The starting design is an antibody Fv modelled against the copper chaperone CopZ from Actinomycetota, with loops from both chains gathered around one target helix.

Target: MAIQKETYPVLGMTCAVCVRKIEKVLEQMEGILEVSVNFASENIRLAYDDQKTGIERISKTIKDIGYELLV

Starting design: VH: EVQLVESGGGLVQPGGSLRLSCAASGFTFSSNWMNWVRQAPGKGLEWVSYIKRLGGTAYYADSVKGRFTISRDNAKNSLYLQMNSLRAEDTAVYYCARDFFKISRGGVMIGFDYWGQGTLVTVSS VL: DIVMTQSPLSLPVTPGEPASISCRSSQSLQDSHGNNYLDWYLQKPGQSPQLLIYLVSNRFSGVPDRFSGSGSGTDFTLKISRVEAEDVGVYYCMQSVDSFTFGQGTRLEIK

The two are predicted to dock like this:
Amino acid sequence: MAIQKETYPVLGMTCAVCVRKIEKVLEQMEGILEVSVNFASENIRLAYDDQKTGIERISKTIKDIGYELLV
Amino acid sequence: EVQLVESGGGLVQPGGSLRLSCAASGFTFSSNWMNWVRQAPGKGLEWVSYIKRLGGTAYYADSVKGRFTISRDNAKNSLYLQMNSLRAEDTAVYYCARDFFKISRGGVMIGFDYWGQGTLVTVSS
Amino acid sequence: DIVMTQSPLSLPVTPGEPASISCRSSQSLQDSHGNNYLDWYLQKPGQSPQLLIYLVSNRFSGVPDRFSGSGSGTDFTLKISRVEAEDVGVYYCMQSVDSFTFGQGTRLEIK
């Protein structure tokens, strides 16, 4: 297994509740180990097991709830 | 059945410290964000802190930031609140509350679906 | 900080009659998708709070359908179509769009 630790910009965060929405949804995904959204800098720090999930699936999940991950 | 049981309340002098515990049962504790909410005697409710399910990031009300620390031990199904530099205004019943967890059509539910019975903290000389 | 203001603060009601509780927020509780982050809680005498309504109008499991919620933006209402003795207690609204803030509470009493 390989643990990936990556930080990406996130578009569409217009309120503080956006942080909680993104964190709750991503934290539910299998293979996600850490999610930290920084509202002020509009980015997300991710730690995940690349044998269980990947950045394409994470990006799709974020898009499904109305935000966009800049990979 | 979901049960949350707080303990560790008591009388403490200003400037003192106290550690609250919440024992969880009847659900998969590690799948839920957890909260502390307090209620001063005869007053309304005030949210204090929450912690995400894996314990990596915690959030605090401004009134307690820097003095209180929320933590969890998922192996023991337990939530904790370390309270330092206590003040008279921290006097309250402290409730452990489970984050309501439901996702629907672009929305994520946020709220407190199950609450413990509370434990009283009195800060007085 | 978002301030939540409830009215009335005290609400005496005759059993069988309707009740209505207002909650106003100092800022919109609506996100960019149209969801409004407003919940209602009931604290019965001597008990811990319990969730009644989430996201404005959704009844939590086991909550009777005489409870209904409505509103959007900054103005929200909880209605009880026919008050029963078991409905006595303090009702709180709560916003969750920016941190968590409760209203000051509305005490419902049987007169």
């Amino acid at each position: 297994m390989a643990i990936q630790k990556e930080t990406y910009p996130v578009l569409g965060m217009t309120c503080a509740v956006c942080v909680r929405k993104i964190e709750k949804v991503l934290e539910q995904m299998e293979g996600i180990l850490e999610v930290s959204v920084n509202f002020a800098s509009e980015n997300i720090r991710l730690a995940y097991d690349d044998q269980k999930t990947g950045i394409e699936r994470i990006s799709k999940t974020i898009k499904d709830i109305g935000y966009e991950l800049l990979v | 059945e979901v049960q949350l049981v707080e303990s560790g309340g008591g009388l403490v002098q200003p400037g003192g410290s106290l550690r609250l515990s919440c024992a969880a049962s009847g659900f998969t504790f590690s799948s839920n964000w957890m909260n502390w909410v307090r209620q001063a005697p005869g007053k309304g409710l005030e949210w204090v802190s929450y912690i995400k399910r894996l314990g990596g990031t915690a959030y605090y009300a401004d009134s307690v930031k820097g003095r209180f620390t929320i933590s969890r031990d998922n192996a023991k199904n337990s939530l904790y609140l370390q309270m330092n530099s206590l003040r008279a205004e921290d006097t309250a019943v402290y409730y452990c509350a489970r984050d309501f967890f439901k996702i629907s059509r672009g929305g994520v539910m946020i709220g407190f679906d199950y609450w413990g019975q509370g434990t009283l903290v009195t800060v007085s000389s | 900080d978002i301030v939540m203001t409830q009215s009335p603060l005290s609400l005496p009601v005759t059993p069988g009659e309707p009740a209505s509780i207002s909650c106003r927020s100092s800022q919109s509780l609506q996100d960019s998708h149209g969801n409004n982050y407003l919940d209602w809680y009931l604290q019965k005498p001597g008990q811990s709070p319990q969730l009644l309504i989430y996201l404005v109008s959704n009844r939590f499991s086991g909550v009777p359908d005489r409870f209904s919620g409505s509103g959007s933006g900054t103005d929200f209402t909880l209605k009880i179509s026919r008050v029963e003795a078991e409905d006595v207690g303090v009702y709180y609204c709560m916003q969750s769009v920016d941190s968590f803030t409760f209203g000051q509470g509305t005490r419902l009493e049987i007169k």

Numbering is sequential along each chain. Binder residues carry the prefix VH or VL, and unprefixed residues belong to the target. The VL loops cover A16, V17 and R20, the third VH loop lies across K21, K24 and V25, and the first two VH loops meet E23 and E27. All structures and effects come from comparing computed models, not from measurement. Each round edits the parent, meaning the best design so far.

Round 1 combines VH W33R, VH R53N and VL V97R. VH W33 rests on E23 and K24, both VH residues hydrogen-bond to E27, and VL V97 lies against V17. The edits are predicted to render the binder far less sticky, and no reliable pose emerges. Arginines may be poorly suited to replacing hydrophobic contacts so near R20 and K24.

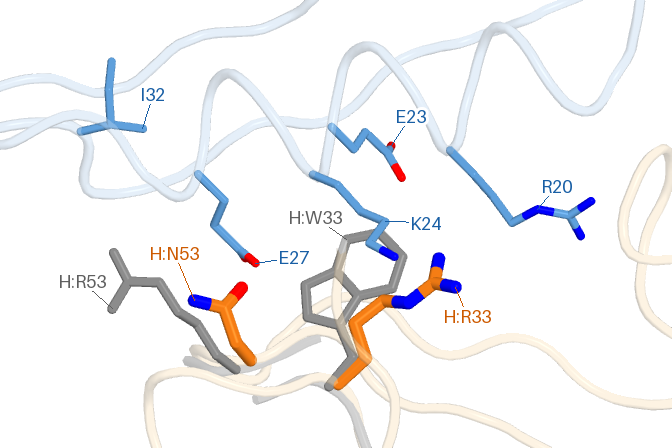
VH W33R and VH R53N laid onto the parent's pose near E23, K24 and E27, with old side chains gray, new ones orange and target residues blue. These views use one predicted model apiece and draw its polar contacts as dashes; only those that persist from model to model count as bonds in the text.

Round 2 makes VL H33D, VL Y37K and VL S96P, at residues touching G66 and Y67, V17, and R20, respectively. When they are introduced, predicted binding declines sharply and the placement becomes uncertain. The lysine may be repelled by K21, or proline may distort a backbone that binds R20.

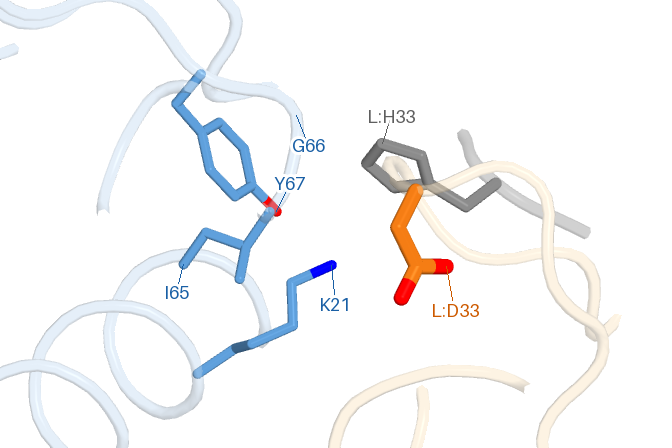
VL H33D beside K21, I65, G66 and Y67.

Round 3 pairs VH R53T with VL V97F. The arginine binds the E27 backbone, while the valine touches V17 and makes backbone hydrogen bonds to V17 and R20. Relative to the parent, the pair seems to favor complex formation in the model, and both edits are kept. VH T53 hydrogen-bonds to E27, which also gains a salt bridge from VH K52. VL F97 retains the backbone bonds and reaches C15, plausibly covering more of this nonpolar patch.

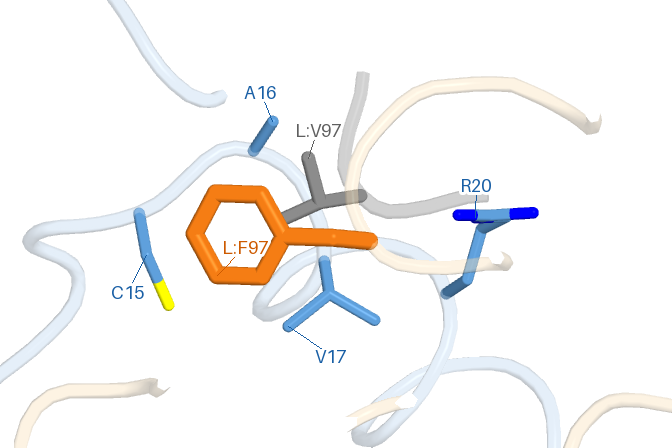
VL V97F among C15, A16, V17 and R20.

Round 4 brings VH K52Q, VH G55L and VH F101L. The lysine bridges E23 and E27, the glycine has no stable partner, and the phenylalanine covers K24, V25 and Q28. The binder is computed to become stickier, and this variant becomes the parent. VH Q52 hydrogen-bonds to E23, VH L55 grazes E34 and V35, and VH L101 keeps the same neighbors. VH L54 now reaches L33, so added nonpolar packing may offset the lost salt bridges.

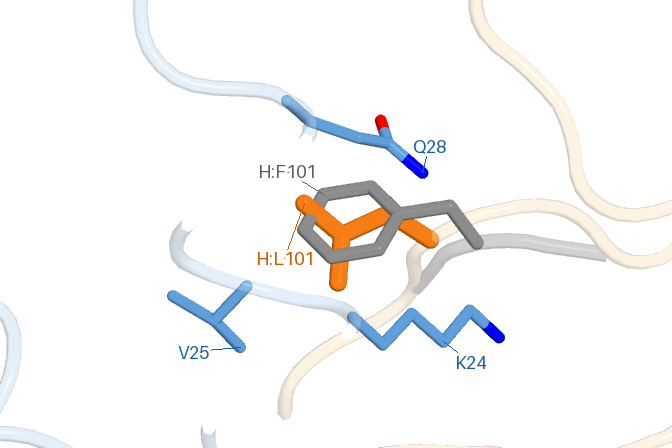
VH F101L against K24, V25 and Q28.

Round 5 tries VH L101F with VH V108R. The leucine sits on K24, V25 and Q28, and the valine nestles among K21, V25 and I65. With both introduced, predicted binding drops steeply, leaving no trustworthy pose. Earlier parents accommodated the phenylalanine, so suspicion falls on the arginine, a long cation in a hydrophobic spot beside K21.

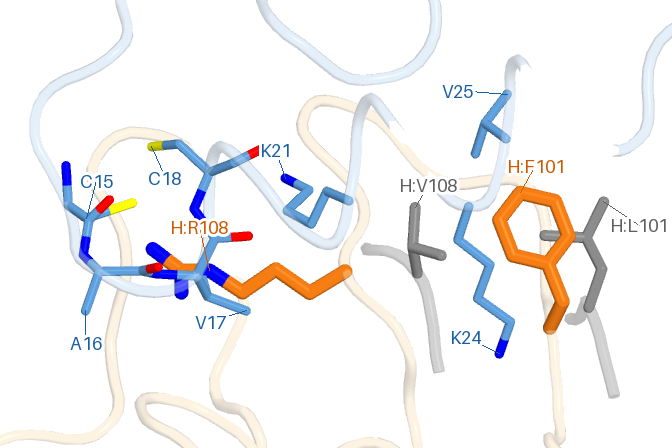
VH V108R and VH L101F laid onto the parent's pose near K21, K24 and V25.

Round 6 joins VH F100W, where the backbone binds K24, to VL D98L, where the aspartate touches A16. In the model, the pair strongly disfavors complex formation. Both new residues only brush those partners, and VL F97 loses its backbone bond to V17, suggesting that the substitutions unsettle the loops.

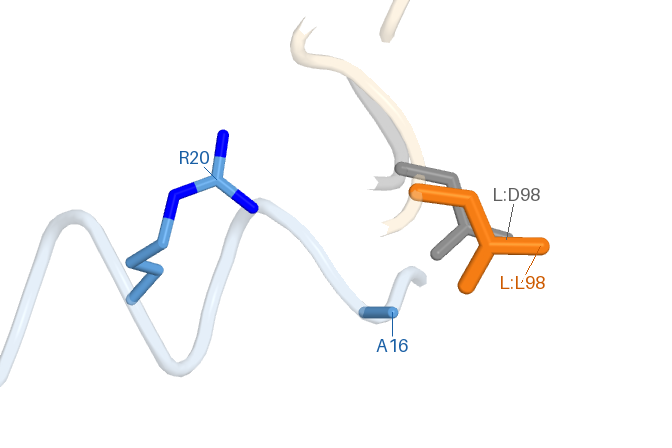
VL D98L near A16 and R20.

Round 7 tests VH S31N and VL D31E. The serine skims Q28, and the aspartate forms a salt bridge with K21. The edits are predicted to leave the binder about as sticky as before, and the parent stands. VH N31 makes a backbone hydrogen bond to Q28, while VL E31 adds contact with C15 and V17. It also preserves the bridge, so either acid appears to serve.

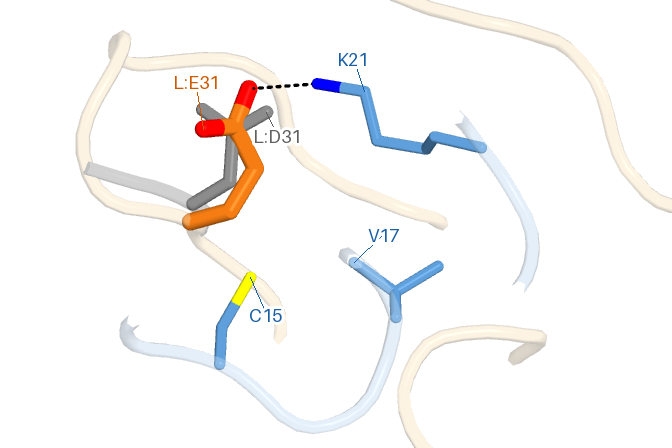
VL D31E with C15, V17 and K21.

Round 8 makes VH S31G and VH D99S, replacing a light contact with Q28 and a salt bridge to K24. Once they are introduced, expected binding declines greatly, and the Fv finds no dependable position. Removing the charge partner of K24 is the likelier cause, although it is not tested alone.

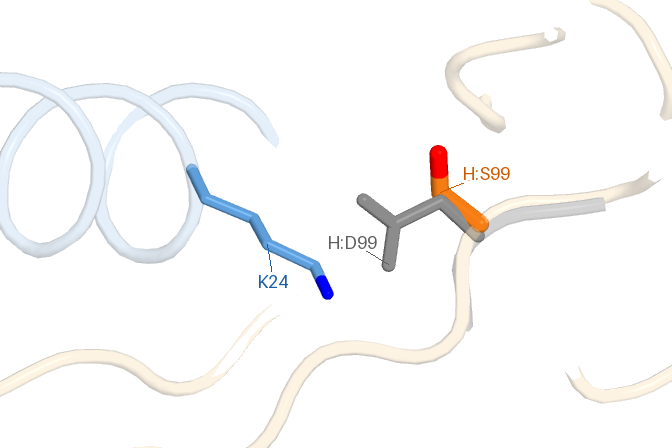
VH D99S laid onto the parent's pose beside K24.

Round 9 combines VH V108M and VH I110Y. The valine contacts K21, V25 and I65, and the isoleucine lies along R20 and K21. Relative to the parent, these edits seem to weigh heavily against the modelled complex. VH Y110 hydrogen-bonds to R20, but VH M108 scarcely reaches K21, and the loop loses backbone bonds from VH G106 and VH M109. Longer side chains probably disturb its close fit to the helix.

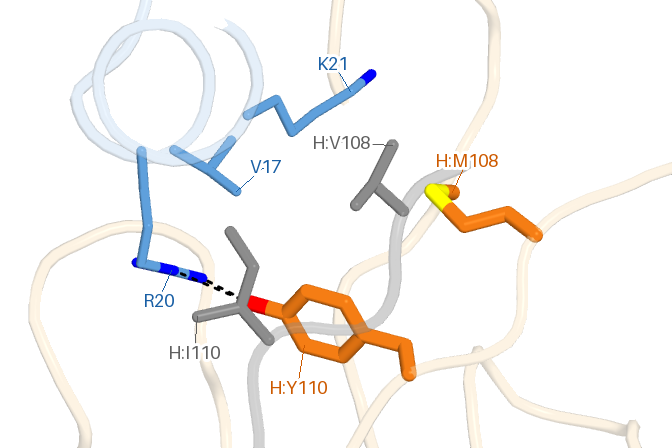
VH V108M and VH I110Y near V17, R20 and K21, with the parent laid onto the new pose.

Round 10 pairs VH D99F, at the salt bridge to K24, with VH L101V, at the contact with K24, V25 and Q28. The result is a binder predicted to be much less sticky, with no credible pose. As in round 8, K24 loses its acidic partner, though the shorter valine may also contribute.

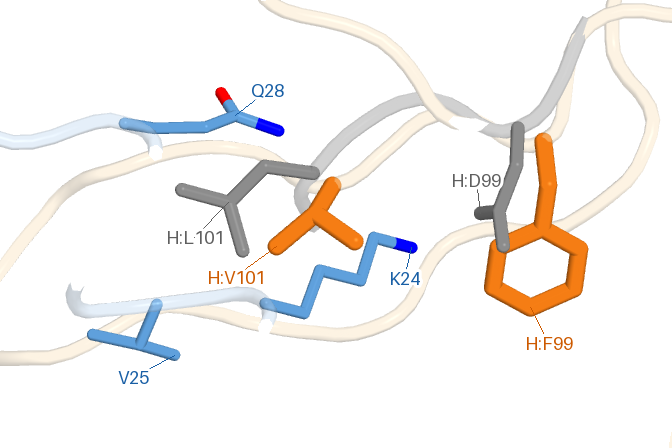
VH L101V and VH D99F laid onto the parent's pose at K24, V25 and Q28.

Round 11 introduces VH I110V, VL S32A and VL F100Q. The isoleucine touches R20 and K21, the serine lightly meets G12 and T14, and the phenylalanine skims R20. Computed binding falls markedly. VH V110 retains only R20, the VL contacts stay faint, and VH V108 leaves I65. Packing seems looser, but these modest changes hardly explain so large a loss.

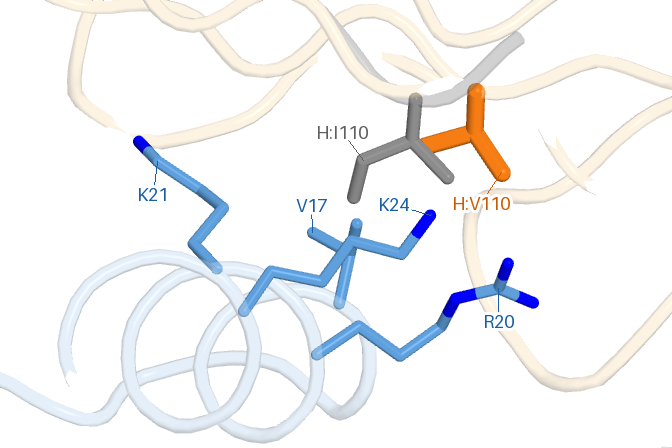
VH I110V among V17, R20, K21 and K24.

Round 12 makes VH N32D, VH L101A and VL F97E. The asparagine grazes Q28, the leucine spans K24, V25 and Q28, and the phenylalanine covers C15, A16 and V17. Compared with the parent, the set is predicted to disfavor complex formation strongly. VH A101 reaches only K24, and VL E97 keeps its backbone bonds but releases C15 and A16. Lost nonpolar coverage at both sites is a likely cause.

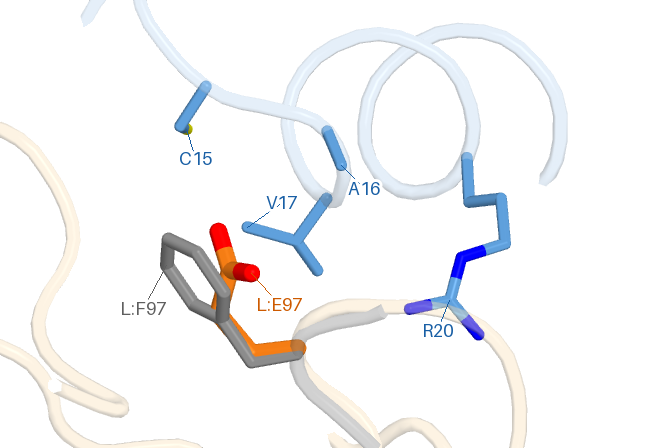
VL F97E beside C15, A16, V17 and R20.

Round 13 tries VH T53S, VH I103R and VH G106N. The threonine hydrogen-bonds to E27, the isoleucine brushes V25 and I65, and the glycine backbone binds K21. These edits render the modelled binder less sticky. Hydrogen bonds to E27 and K21 persist and VH R103 rests on V25, but VH F100 loses its bond to K24 and VH L101 leaves Q28, hinting at a shifted loop.

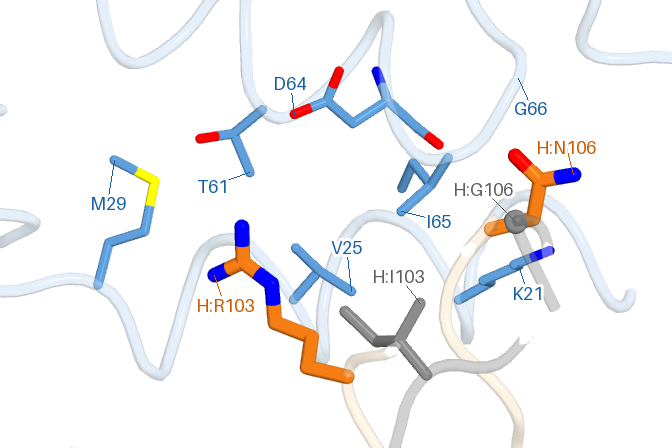
VH G106N and VH I103R near K21, V25 and I65.

Round 14 combines VH L54F and VL F97V. The leucine contacts E27, I32, L33 and E34, while the phenylalanine covers C15 through V17. On their introduction, predicted binding declines sharply. VH F54 trades I32 for V35, and VL V97 is left with only slight contact to V17 and R20. This fits a preference for the aromatic ring in VL, although the VH edit may share responsibility.

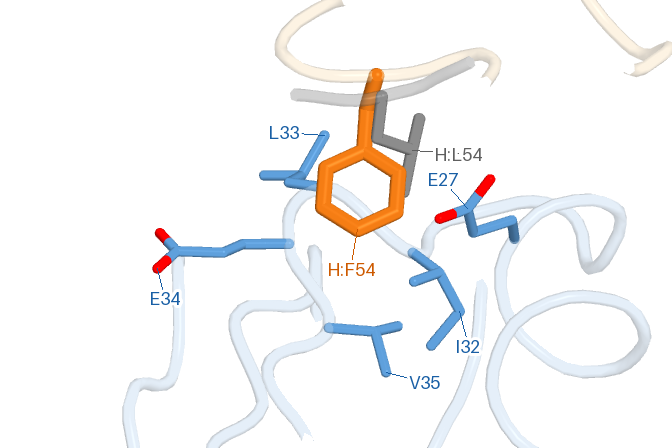
VH L54F against E27, I32, L33, E34 and V35.

Round 15 pairs VH L54I, at that same patch, with VL Y37M, where the tyrosine touches V17 and hydrogen-bonds to K21. Relative to the parent, complex formation appears far less favorable in the model. VH I54 misses E34, VL M37 keeps the packing without the hydrogen bond, and VH G106 also releases K21. Poorer polar support for that lysine may matter.

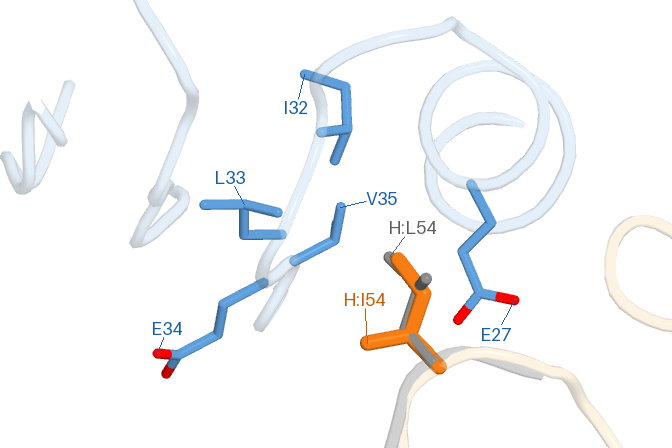
VH L54I beside E27, I32, L33, E34 and V35.

Round 16 makes VH T57R and VL H33N. The threonine has no consistent target contact, and the histidine touches G66 and binds its backbone. The pair is predicted to make the binder stickier, and both edits carry forward. VH R57 forms salt bridges with E23 and E27 and binds the V35 backbone, while VL N33 binds the I65 backbone. The arginine plausibly restores the charge pairing given up in round 4, though its effect is not isolated.

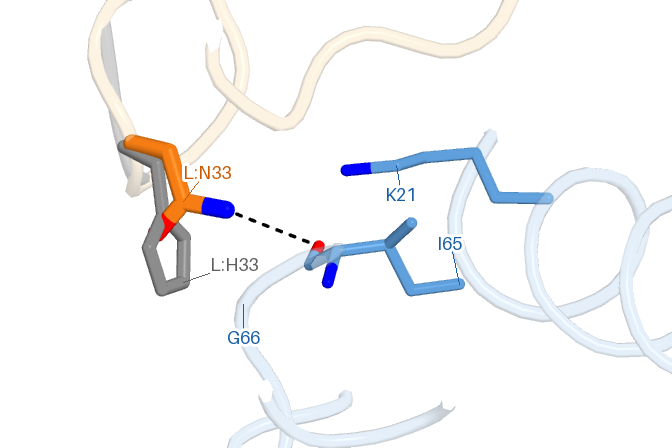
VL H33N near K21, I65 and G66.

Round 17 tests VH T53D and VL S32L. The threonine hydrogen-bonds to E27, and the serine lies just within reach of G12 and T14. With these introduced, expected binding drops substantially. VL L32 settles on T14 and VH D53 bridges to K24, but the new acid also sits close to E27, where repulsion may outweigh those gains.

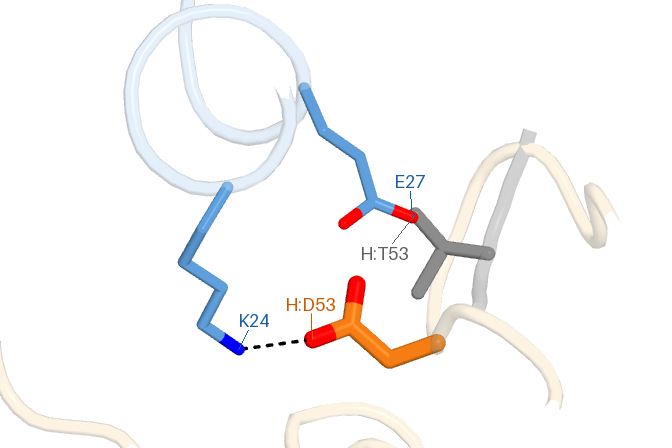
VH T53D with K24 and E27.

Round 18 joins VH G106L, where the backbone binds K21, to VH I110N, where the isoleucine rests on R20. Against the parent, the edits are predicted to disfavor the complex greatly. VH L106 makes no lasting contact, VH N110 only grazes the helix, and VH V108 leaves I65. The loop may rely on glycine's flexibility and isoleucine's nonpolar shape.

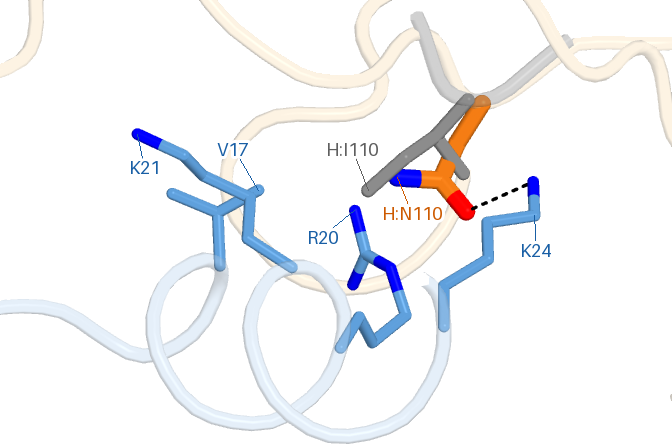
VH I110N among V17, R20, K21 and K24.

The best design overall comes from round 16 and carries VH K52Q, VH R53T, VH G55L, VH T57R, VH F101L, VL H33N and VL V97F. Its predicted binding is far better than that of the starting design, with moderate confidence in the modelled interface.

Final design: VH: EVQLVESGGGLVQPGGSLRLSCAASGFTFSSNWMNWVRQAPGKGLEWVSYIQTLLGRAYYADSVKGRFTISRDNAKNSLYLQMNSLRAEDTAVYYCARDFLKISRGGVMIGFDYWGQGTLVTVSS VL: DIVMTQSPLSLPVTPGEPASISCRSSQSLQDSNGNNYLDWYLQKPGQSPQLLIYLVSNRFSGVPDRFSGSGSGTDFTLKISRVEAEDVGVYYCMQSFDSFTFGQGTRLEIK

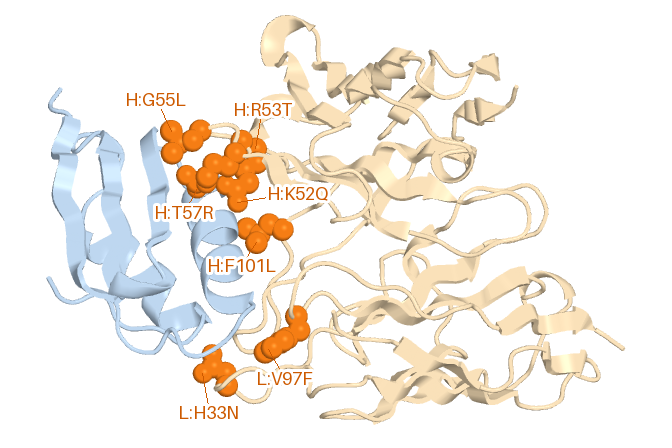
The whole final complex, with the target pale blue, the binder pale orange and side chains that differ from the start as orange spheres.

Because edits came in groups, preferences at single positions remain inferences. The predictions favor matching the helix's charges locally: acids at VH 99 and VL 31 for K24 and K21, and arginine at VH 57 for E23 and E27, supported by neutral hydrogen-bonding groups at VH Q52, VH T53, VH W33 and VL Y37. They also favor well-fitted nonpolar side chains, with VL F97 over C15 through V17, VH L54 against I32 and L33, and VH L101, VH V108 and VH I110 along the helix. Backbone bonds to V17, R20, K21 and K24 appear worth preserving, as does glycine at VH 106. The changes to avoid, on these predictions, are removing the acid facing K24, placing an acid beside E27, putting charges into hydrophobic contacts, and resizing the side chains at VH 108 and VH 110.